# Designing a minibinder against restriction endonuclease subunit S

The surface covered by the binder ran along a helix near the target's C-terminus, across a neighboring helical patch, and onto the N-terminal segment. The target was restriction endonuclease subunit S from Bacteroidales, possibly a single domain of it, and the binder was a 64-residue protein with two helices.

Target sequence: MKRYNAYKDSGVKWIGEIPSHWGCIKIKHLLKERVEKSADGIGEPLSMSQKFGLIPTSQMDIVPNAATSYIGAKHTRRGDMVLNKLKAHLGVFALSSYDGLVSPDYAVYYGTGRADMEFLEYLFKTPLYVSEFIKKTTGVAIGFNRLYTDDLFSISAHYPPLHEQQAIVSYLKDKTLKIEQYVSARERERAA

Starting binder: MSDDDRDAERRVEALRERFERRRADLEADPDITVDDAEEVKQDFISEYVEIFIDRDEARRRRER

In silico complex, binder last:
């Protein structure tokens, strides 16, 4: 864990103090919404799994509500951040490893290049951030609360220097590699 | 070195020890599932990132 010499008030109550060389930045400066929709429905259908992120719909264990047509589905690109707006309170964000098509109920975001997208995925899945996302959901009844793009984009985020973001990503990928290899081996045995 | 940084280092060390124990348990258990493995991974990632971003937690705990 890197040591820091000085701290400052971030000016954001729920964030508190941050290292003096960090910033805070609104999410609207880190992400933009991708709004393109498919006119022909041709592409790889993707579905959100809470534990496995965005995966091809054909790889879901249960596909009870697969669409019969993907005309009007939203385009997503590899590296996009995808959110089911109705389930934001469950921390269901994922980076897509695929180009494909997602439900119109999802929001699709691409990076502005100011932050590491893998770092943002890790960050947004923390309990601290999920709690802030819950506070920003709006709706009239349980199960109908949504995290709209404008509300998400109003949230300020911890903004360490890019090289620190990248260092965290590299460290966590290294420490979790054996588990990922175990999961991959078990999935191959199941499919065989 | 600040007290917050020293506390964060202690928290990371404890977290790594718990993670290594949980990972070893996965390898030793013939009934372990893919879901169990993903939980261990995600718990480690989330706790590490929270320690990284919330360096003043020890100060807040002392003030409660």
């Amino acid at each position: 864990m890197k040591r820091y010499n000085a701290y400052k008030d971030s000016g954001v109550k729920w964030i508190g103090e941050i290292p003096s060389h960090w910033g805070c930045i609104k999410i609207k400066h880190l992400l933009k919404e991708r709004v393109e929709k498919s006119a022909d429905g041709i592409g790889e259908p993707l579905s959100m799994s809470q534990k496995f992120g965005l995966i091809p719909t054909s790889q879901m264990d249960i596909v009870p509500n697969a669409a019969t047509s993907y005309i009007g589905a939203k385009h997503t690109r590899r590296g996009d951040m995808v959110l089911n707006k109705l389930k934001a309170h469950l921390g269901v964000f994922a980076l897509s490893s695929y180009d494909g098509l997602v439900s119109p109920d999802y929001a699709v975001y691409y990076g502005t290049g100011r932050a590491d997208m893998e770092f943002l995925e890790y960050l947004f899945k923390t309990p601290l951030y999920v709690s802030e996302f819950i506070k920003k959901t709006t709706g009239v009844a349980i199960g109908f609360n949504r995290l709209y793009t404008d509300d998400l984009f109003s949230i300020s985020a911890h903004y360490p220097p890019l090289h620190e973001q990248q260092a965290i990503v590299s460290y966590l990928k290294d420490k979790t590699l054996k588990i990922e290899q175990y999961v991959s081996a078990r999935e191959r045995e199941r499919a065989a | 070195m600040s007290d917050d940084d020293r506390d964060a280092e202690r928290r990371v060390e404890a977290l790594r020890e718990r993670f290594e124990r949980r990972r070893a348990d996965l390898e030793a258990d013939p009934d372990i599932t893919v879901d169990d493995a993903e939980e261990v991974k995600q718990d480690f990632i989330s706790e590490y990132v929270e320690i990284f971003i919330d360096r003043d937690e020890a100060r807040r705990r002392r003030e409660r």

Every structure here was modeled and every binding outcome predicted from the modeled interface, with nothing measured. Each round was compared with the current lead, initially the starting binder.

## Round 1: Q42R and F52Q

In the Q42R/F52Q variant, predicted recognition of the target was essentially intact, and the lead was unchanged. Both edits lay in helix 2. Arg42 rested against target Lys125, which the glutamine had only grazed. Binder Phe52 had touched target Met1, Trp22, Pro160 and Ile168, whereas polar Gln52 kept only Trp22. The binder also shifted, and new contacts elsewhere may have offset that loss.

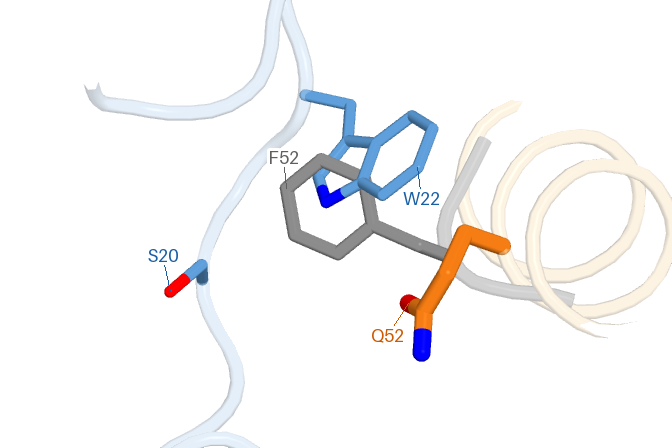
F52Q near target Ser20 and Trp22, with the old binder laid onto the new pose, the old side chain gray, the new one orange and target residues blue. The close-ups each come from a single predicted structure, whose polar contacts are dashed; the discussion ignores those that don't recur across predictions.

## Round 2: F19M and L26I

F19M and L26I, when placed in helix 1 of the current lead, lowered predicted binding and were dropped. Binder Phe19 had spanned target Lys175 and Ile179, but methionine reached only Ile179. Position 26 traded target Ile179 for Tyr182. A broad ring may cover the hydrocarbon stem of a lysine better than a slender methionine does, though neither edit was tested alone.

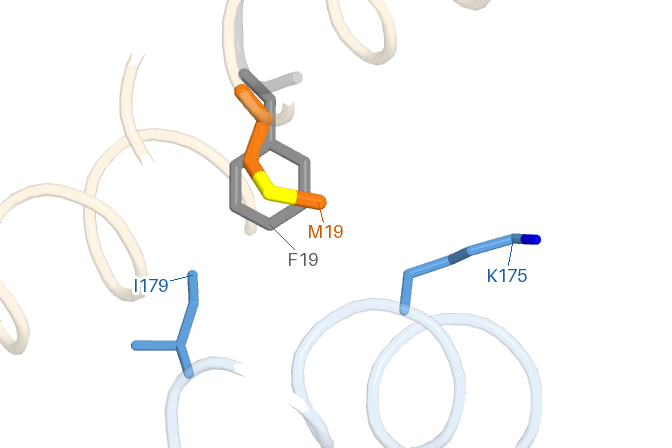
F19M with target Lys175 and Ile179.

## Round 3: E9Y and Y48F

With E9Y and Y48F, predicted affinity went down, so neither was kept. In helix 1, Glu9 had formed a salt bridge with target Arg3, and the uncharged tyrosine found no lasting partner. In helix 2, Phe48 preserved the contacts with target Ile168, Tyr171 and Leu172 but lost Met1. Either loss could have weakened the hold on the target's N-terminus.

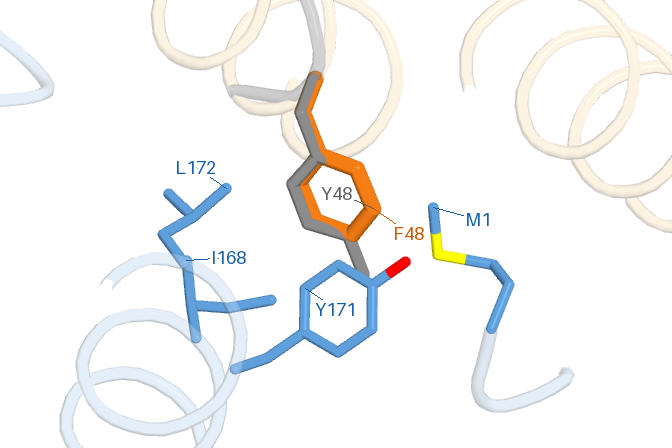
Y48F with target Met1, Ile168, Tyr171 and Leu172.

## Round 4: D35F and F52M

D35F and F52M gave a binder predicted to be far poorer than the current lead, and both were discarded. In helix 2, Asp35 had lain against target Lys51, while Phe52 had occupied the hydrophobic patch around target Trp22. The variant could not be placed reliably, leaving no new contacts to interpret. Removing an acid beside a lysine was one possible cost.

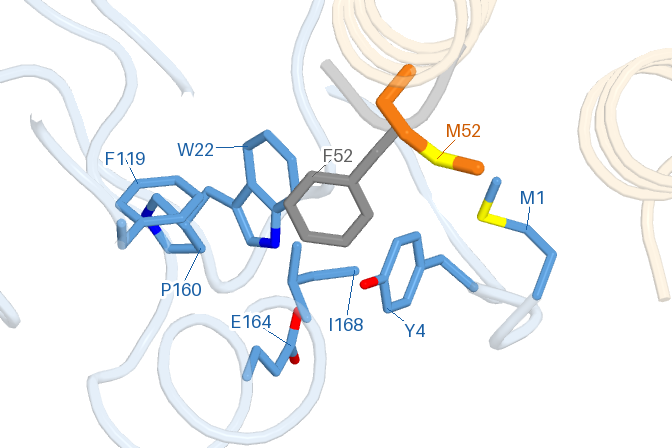
F52M, with the variant laid onto the earlier pose, among target residues including Trp22, Pro160 and Ile168.

## Round 5: E50F and R55H

In the E50F/R55H variant, predicted recognition was much poorer, and the lead stood. Binder Glu50, in helix 2, had touched target Thr126 and Pro127 and hydrogen-bonded to the Leu128 backbone. Phenylalanine could not form that bond and held no contact. Binder Arg55 had reached target Met1, Tyr4, Tyr7 and the Lys2 backbone, but the shorter histidine retained only Tyr7. Losing both attachments together probably explained the drop.

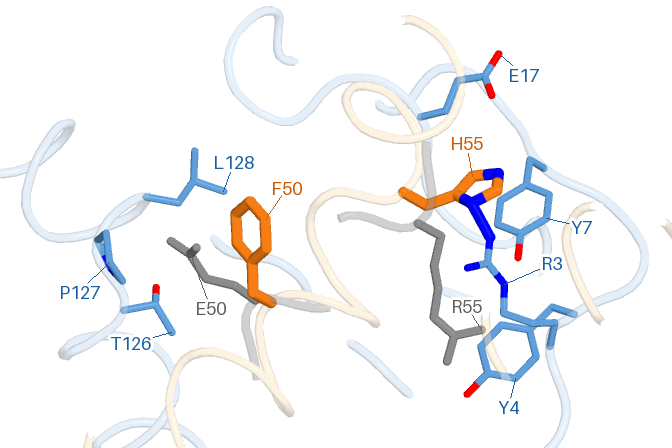
R55H and E50F with target residues including Tyr4, Tyr7, Thr126, Pro127 and Leu128.

## Round 6: D5F and V34L

D5F and V34L left predicted binding about where it was and were not carried forward. In helix 1, position 5 exchanged a hydrogen bond to target Tyr7 for contact with Arg3. At the start of helix 2, Leu34 kept target Phe52 and Val183 and added a backbone hydrogen bond to Glu187, while binder Ile32 lost its bond to target Arg186. The exchanges appeared to cancel.

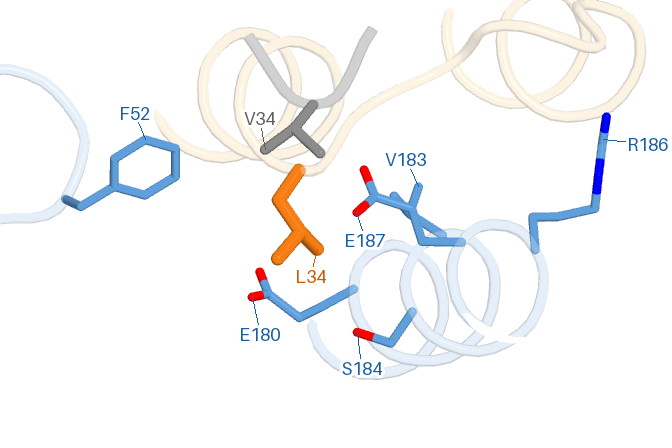
V34L with target residues including Phe52, Val183, Arg186 and Glu187.

## Round 7: L26V and Y48L

With L26V and Y48L, predicted affinity fell sharply, and both edits were set aside. Binder Leu26 had touched target Ile179, and binder Tyr48 had covered target Met1, Ile168, Tyr171 and Leu172. No trustworthy arrangement emerged for the variant. Both replacements were smaller, suggesting that hydrophobic character without enough reach did not suffice.

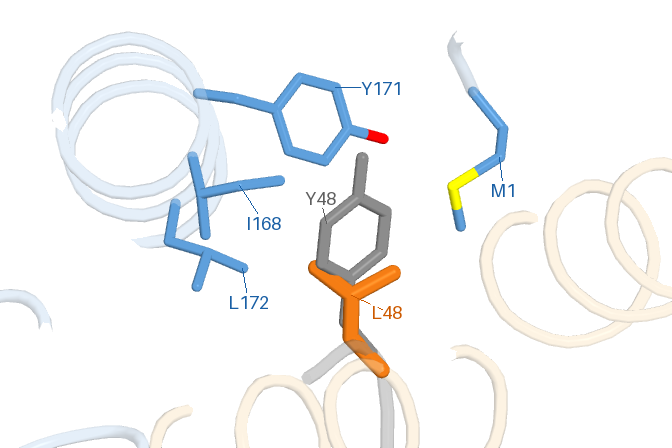
Y48L, with the variant laid onto the earlier pose, beside target Met1, Ile168, Tyr171 and Leu172.

## Round 8: R23H and R55F

R23H and R55F gave a binder predicted to be on par with the current lead, which stayed in place. In helix 1, His23 kept target Lys178 and Ile179 without holding arginine's positive charge beside that lysine. Binder Phe55 gave up the backbone hydrogen bond but spread across target Arg3, Tyr4, Tyr7, Pro19 and Trp22. Losses elsewhere, including binder Phe19's contact with target Lys175, may have balanced these gains.

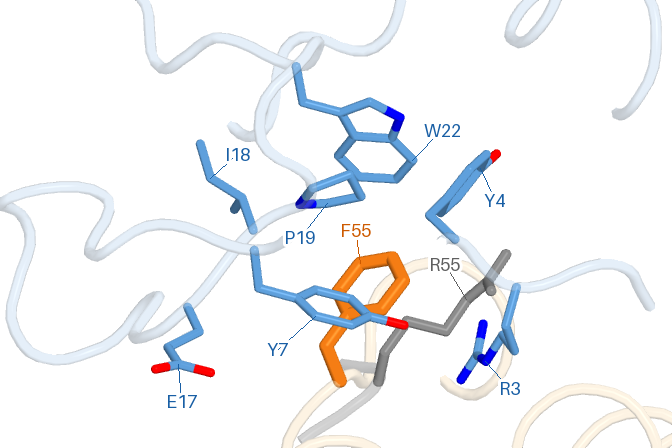
R55F with target residues including Arg3, Tyr4, Tyr7, Pro19 and Trp22.

## Round 9: R23H and L26A

In the R23H/L26A variant, predicted recognition was far poorer, and neither edit survived. Both original side chains had leaned on target Ile179, and the variant's placement was too uncertain to read. Because R23H had been tolerated in round 8, suspicion fell on L26A, which left only a methyl group. The partner edits differed, however, so this remained an inference.

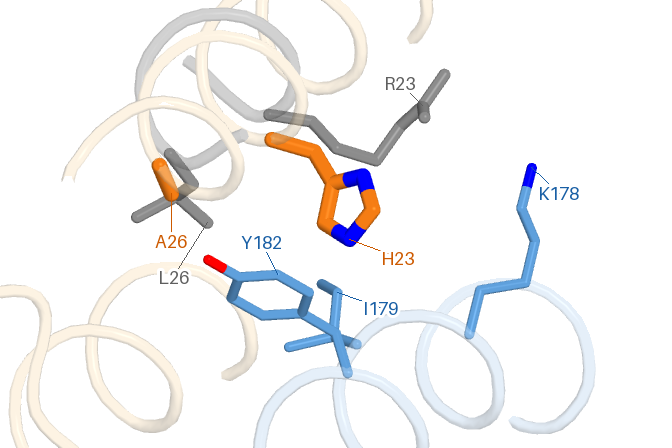
R23H and L26A with target Lys178, Ile179 and Tyr182.

## Round 10: F19H and I53S

F19H and I53S, when placed in the current lead, greatly weakened predicted binding and were dropped. Binder Phe19 had covered target Lys175 and Ile179, while Ile53, in helix 2, had nestled among target Leu123, Leu128, Tyr129 and His158. The variant found no dependable position. Making two hydrophobic contact residues smaller and more polar plausibly undermined both sites.

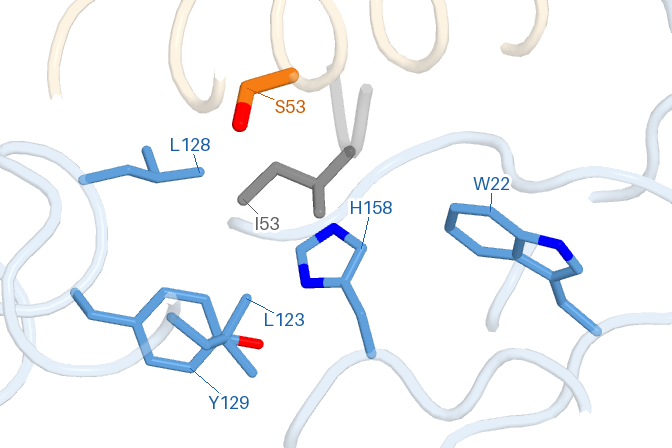
I53S, with the variant laid onto the earlier pose, beside target Trp22, Leu123, Leu128, Tyr129 and His158.

## Round 11: S2P and I51V

With S2P and I51V, predicted affinity stayed roughly level, and the lead was retained. Position 2, in the binder's opening loop, had no lasting target contact in either form. In helix 2, Val51 touched target Met1 just as isoleucine had, so the extra carbon seemed dispensable.

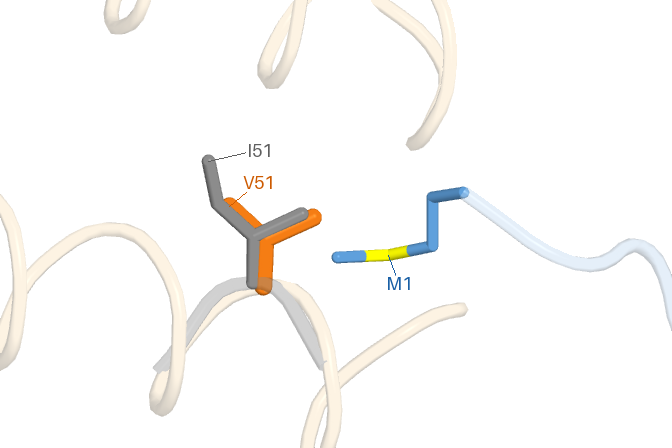
I51V with target Met1.

## Round 12: E38L and F52L

E38L and F52L gave a binder predicted to be better, and it became the current lead. In helix 2, Glu38 had touched target Phe52, whereas Leu38 met Val183 and Lys51, plausibly a good match for a nonpolar side chain. Binder Leu52 kept target Trp22 and Ile168 but released Met1 and Pro160. The binder shifted, bringing its Ser46 to target Thr126 and its Asp56 to target His21. The gain belonged to the pair, and may have reflected better overall seating.

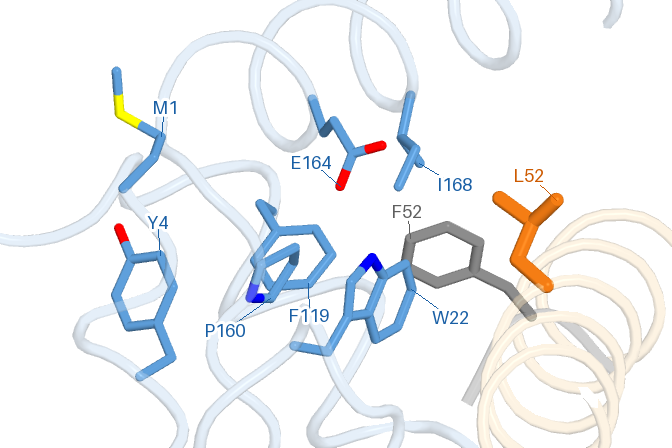
F52L among target residues including Met1, Trp22, Pro160 and Ile168.

## Round 13: A37L and E63A

In the A37L/E63A variant, predicted recognition was much poorer, so the round 12 lead stood. In helix 2, Ala37 had sat against target Tyr182, while Glu63 had only brushed target Ser20. The variant had no reliable placement. Leucine may have crowded a space suited to alanine, though a cost from E63A could not be excluded.

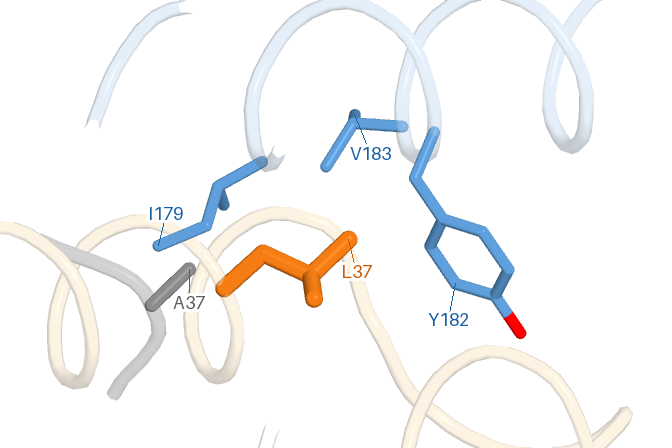
A37L with target Ile179, Tyr182 and Val183.

## Round 14: F19I and D56S

F19I and D56S shifted predicted binding steeply downward and were discarded. In the current lead, binder Phe19 touched target Lys175, Thr176 and Ile179, and binder Asp56 touched target His21 and Trp22. Neither replacement held a contact, and the binder moved, its Leu52 also leaving target Trp22. The smaller side chains probably lacked the reach to maintain the earlier seating.

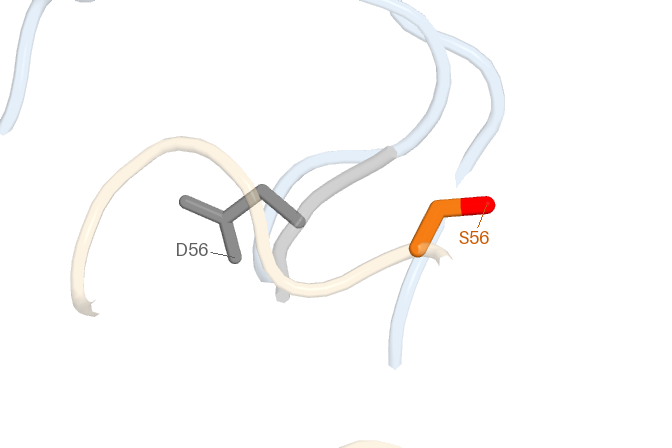
D56S, with the old binder laid onto the new pose and no target residue close enough to draw.

## Round 15: I32L and E57V

With I32L and E57V, predicted affinity declined, and neither was adopted. In the loop between the binder's helices, position 32 switched its backbone hydrogen bond from target Arg186 to Tyr182. In helix 2, Val57 lost glutamate's faint contact with target His158. Farther away, binder Leu52 left target Trp22 and binder Asp56 left target His21. Those losses may have mattered, but the local changes did not explain them.

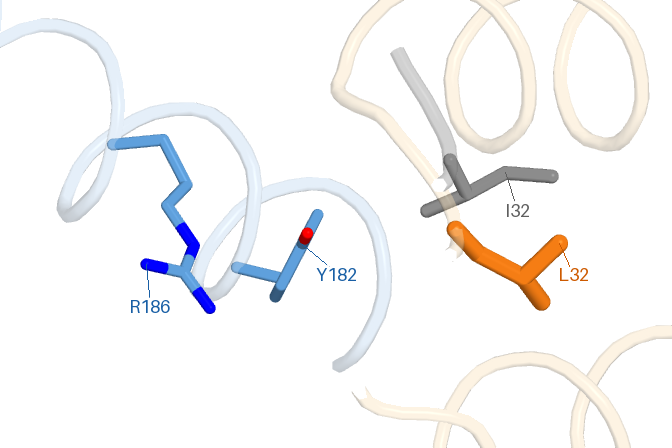
I32L with target Tyr182 and Arg186.

## Round 16: R16L and R23F

R16L and R23F gave a binder predicted to be better, and it became the current lead. Both helix 1 arginines had faced like charges, Arg16 near target Lys175 and Arg23 near target Lys178. Leu16 now lay against Lys175, while Phe23 kept Lys178 and Ile179 and added target Tyr182. Replacing repulsion with nonpolar contact was the likely benefit. Since His23 had brought no net gain in round 8, relieving the charge at position 23 alone might not have sufficed.

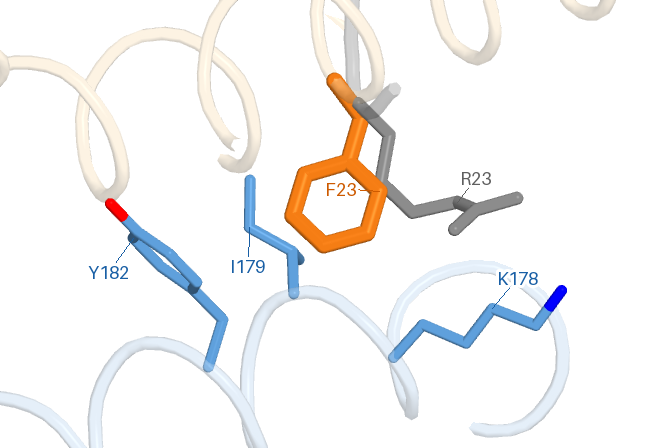
R23F with target Lys178, Ile179 and Tyr182.

## What the target wanted from a binder

The best design overall came from round 16 and carried R16L, R23F, E38L and F52L. Its modeled interface was confident, and it was predicted to bind far better than the starting binder.

Final binder: MSDDDRDAERRVEALLERFERRFADLEADPDITVDDALEVKQDFISEYVEILIDRDEARRRRER

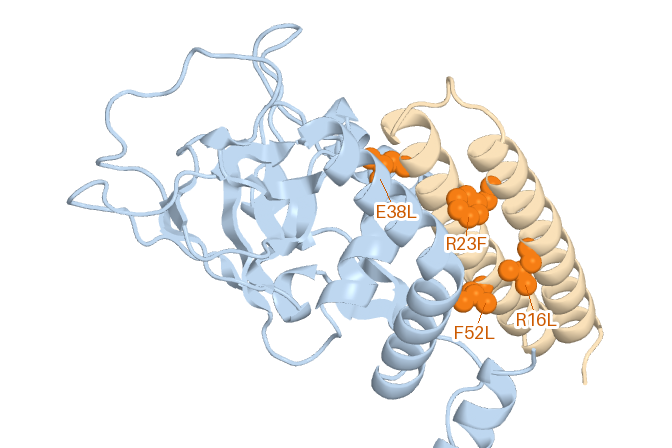
The whole final complex, with the target pale blue, the binder pale orange and side chains that differ from the start as orange spheres.

The predictions favored a nonpolar face against target Lys175, Lys178, Ile179 and Tyr182, supplied by binder Leu16, Phe19, Phe23 and Leu26. Every variant that replaced Phe19 or Leu26 fared worse, although each also carried another edit.

Along helix 2, they favored a small residue at 37, leucine at 38 paired with leucine at 52, tyrosine at 48 beside target Tyr171 and Leu172, and a bulky hydrophobic residue at 53 near target Leu128 and His158. Binder Phe44 and Ile45 covered target Leu172 and Thr176 but were never varied.

Polar contacts completed the final model, with salt bridges from binder Asp35 to target Lys51 and from binder Lys41 to target Glu180. Hydrogen bonds joined binder Ile32, Asp56 and Glu63 to target Arg186, Trp22 and Ser20, respectively.

The predictions argued against placing positive charge opposite target Lys175 and Lys178, shrinking binder positions 19, 26, 48 or 53, enlarging position 37, and removing polar contacts without a compensating gain.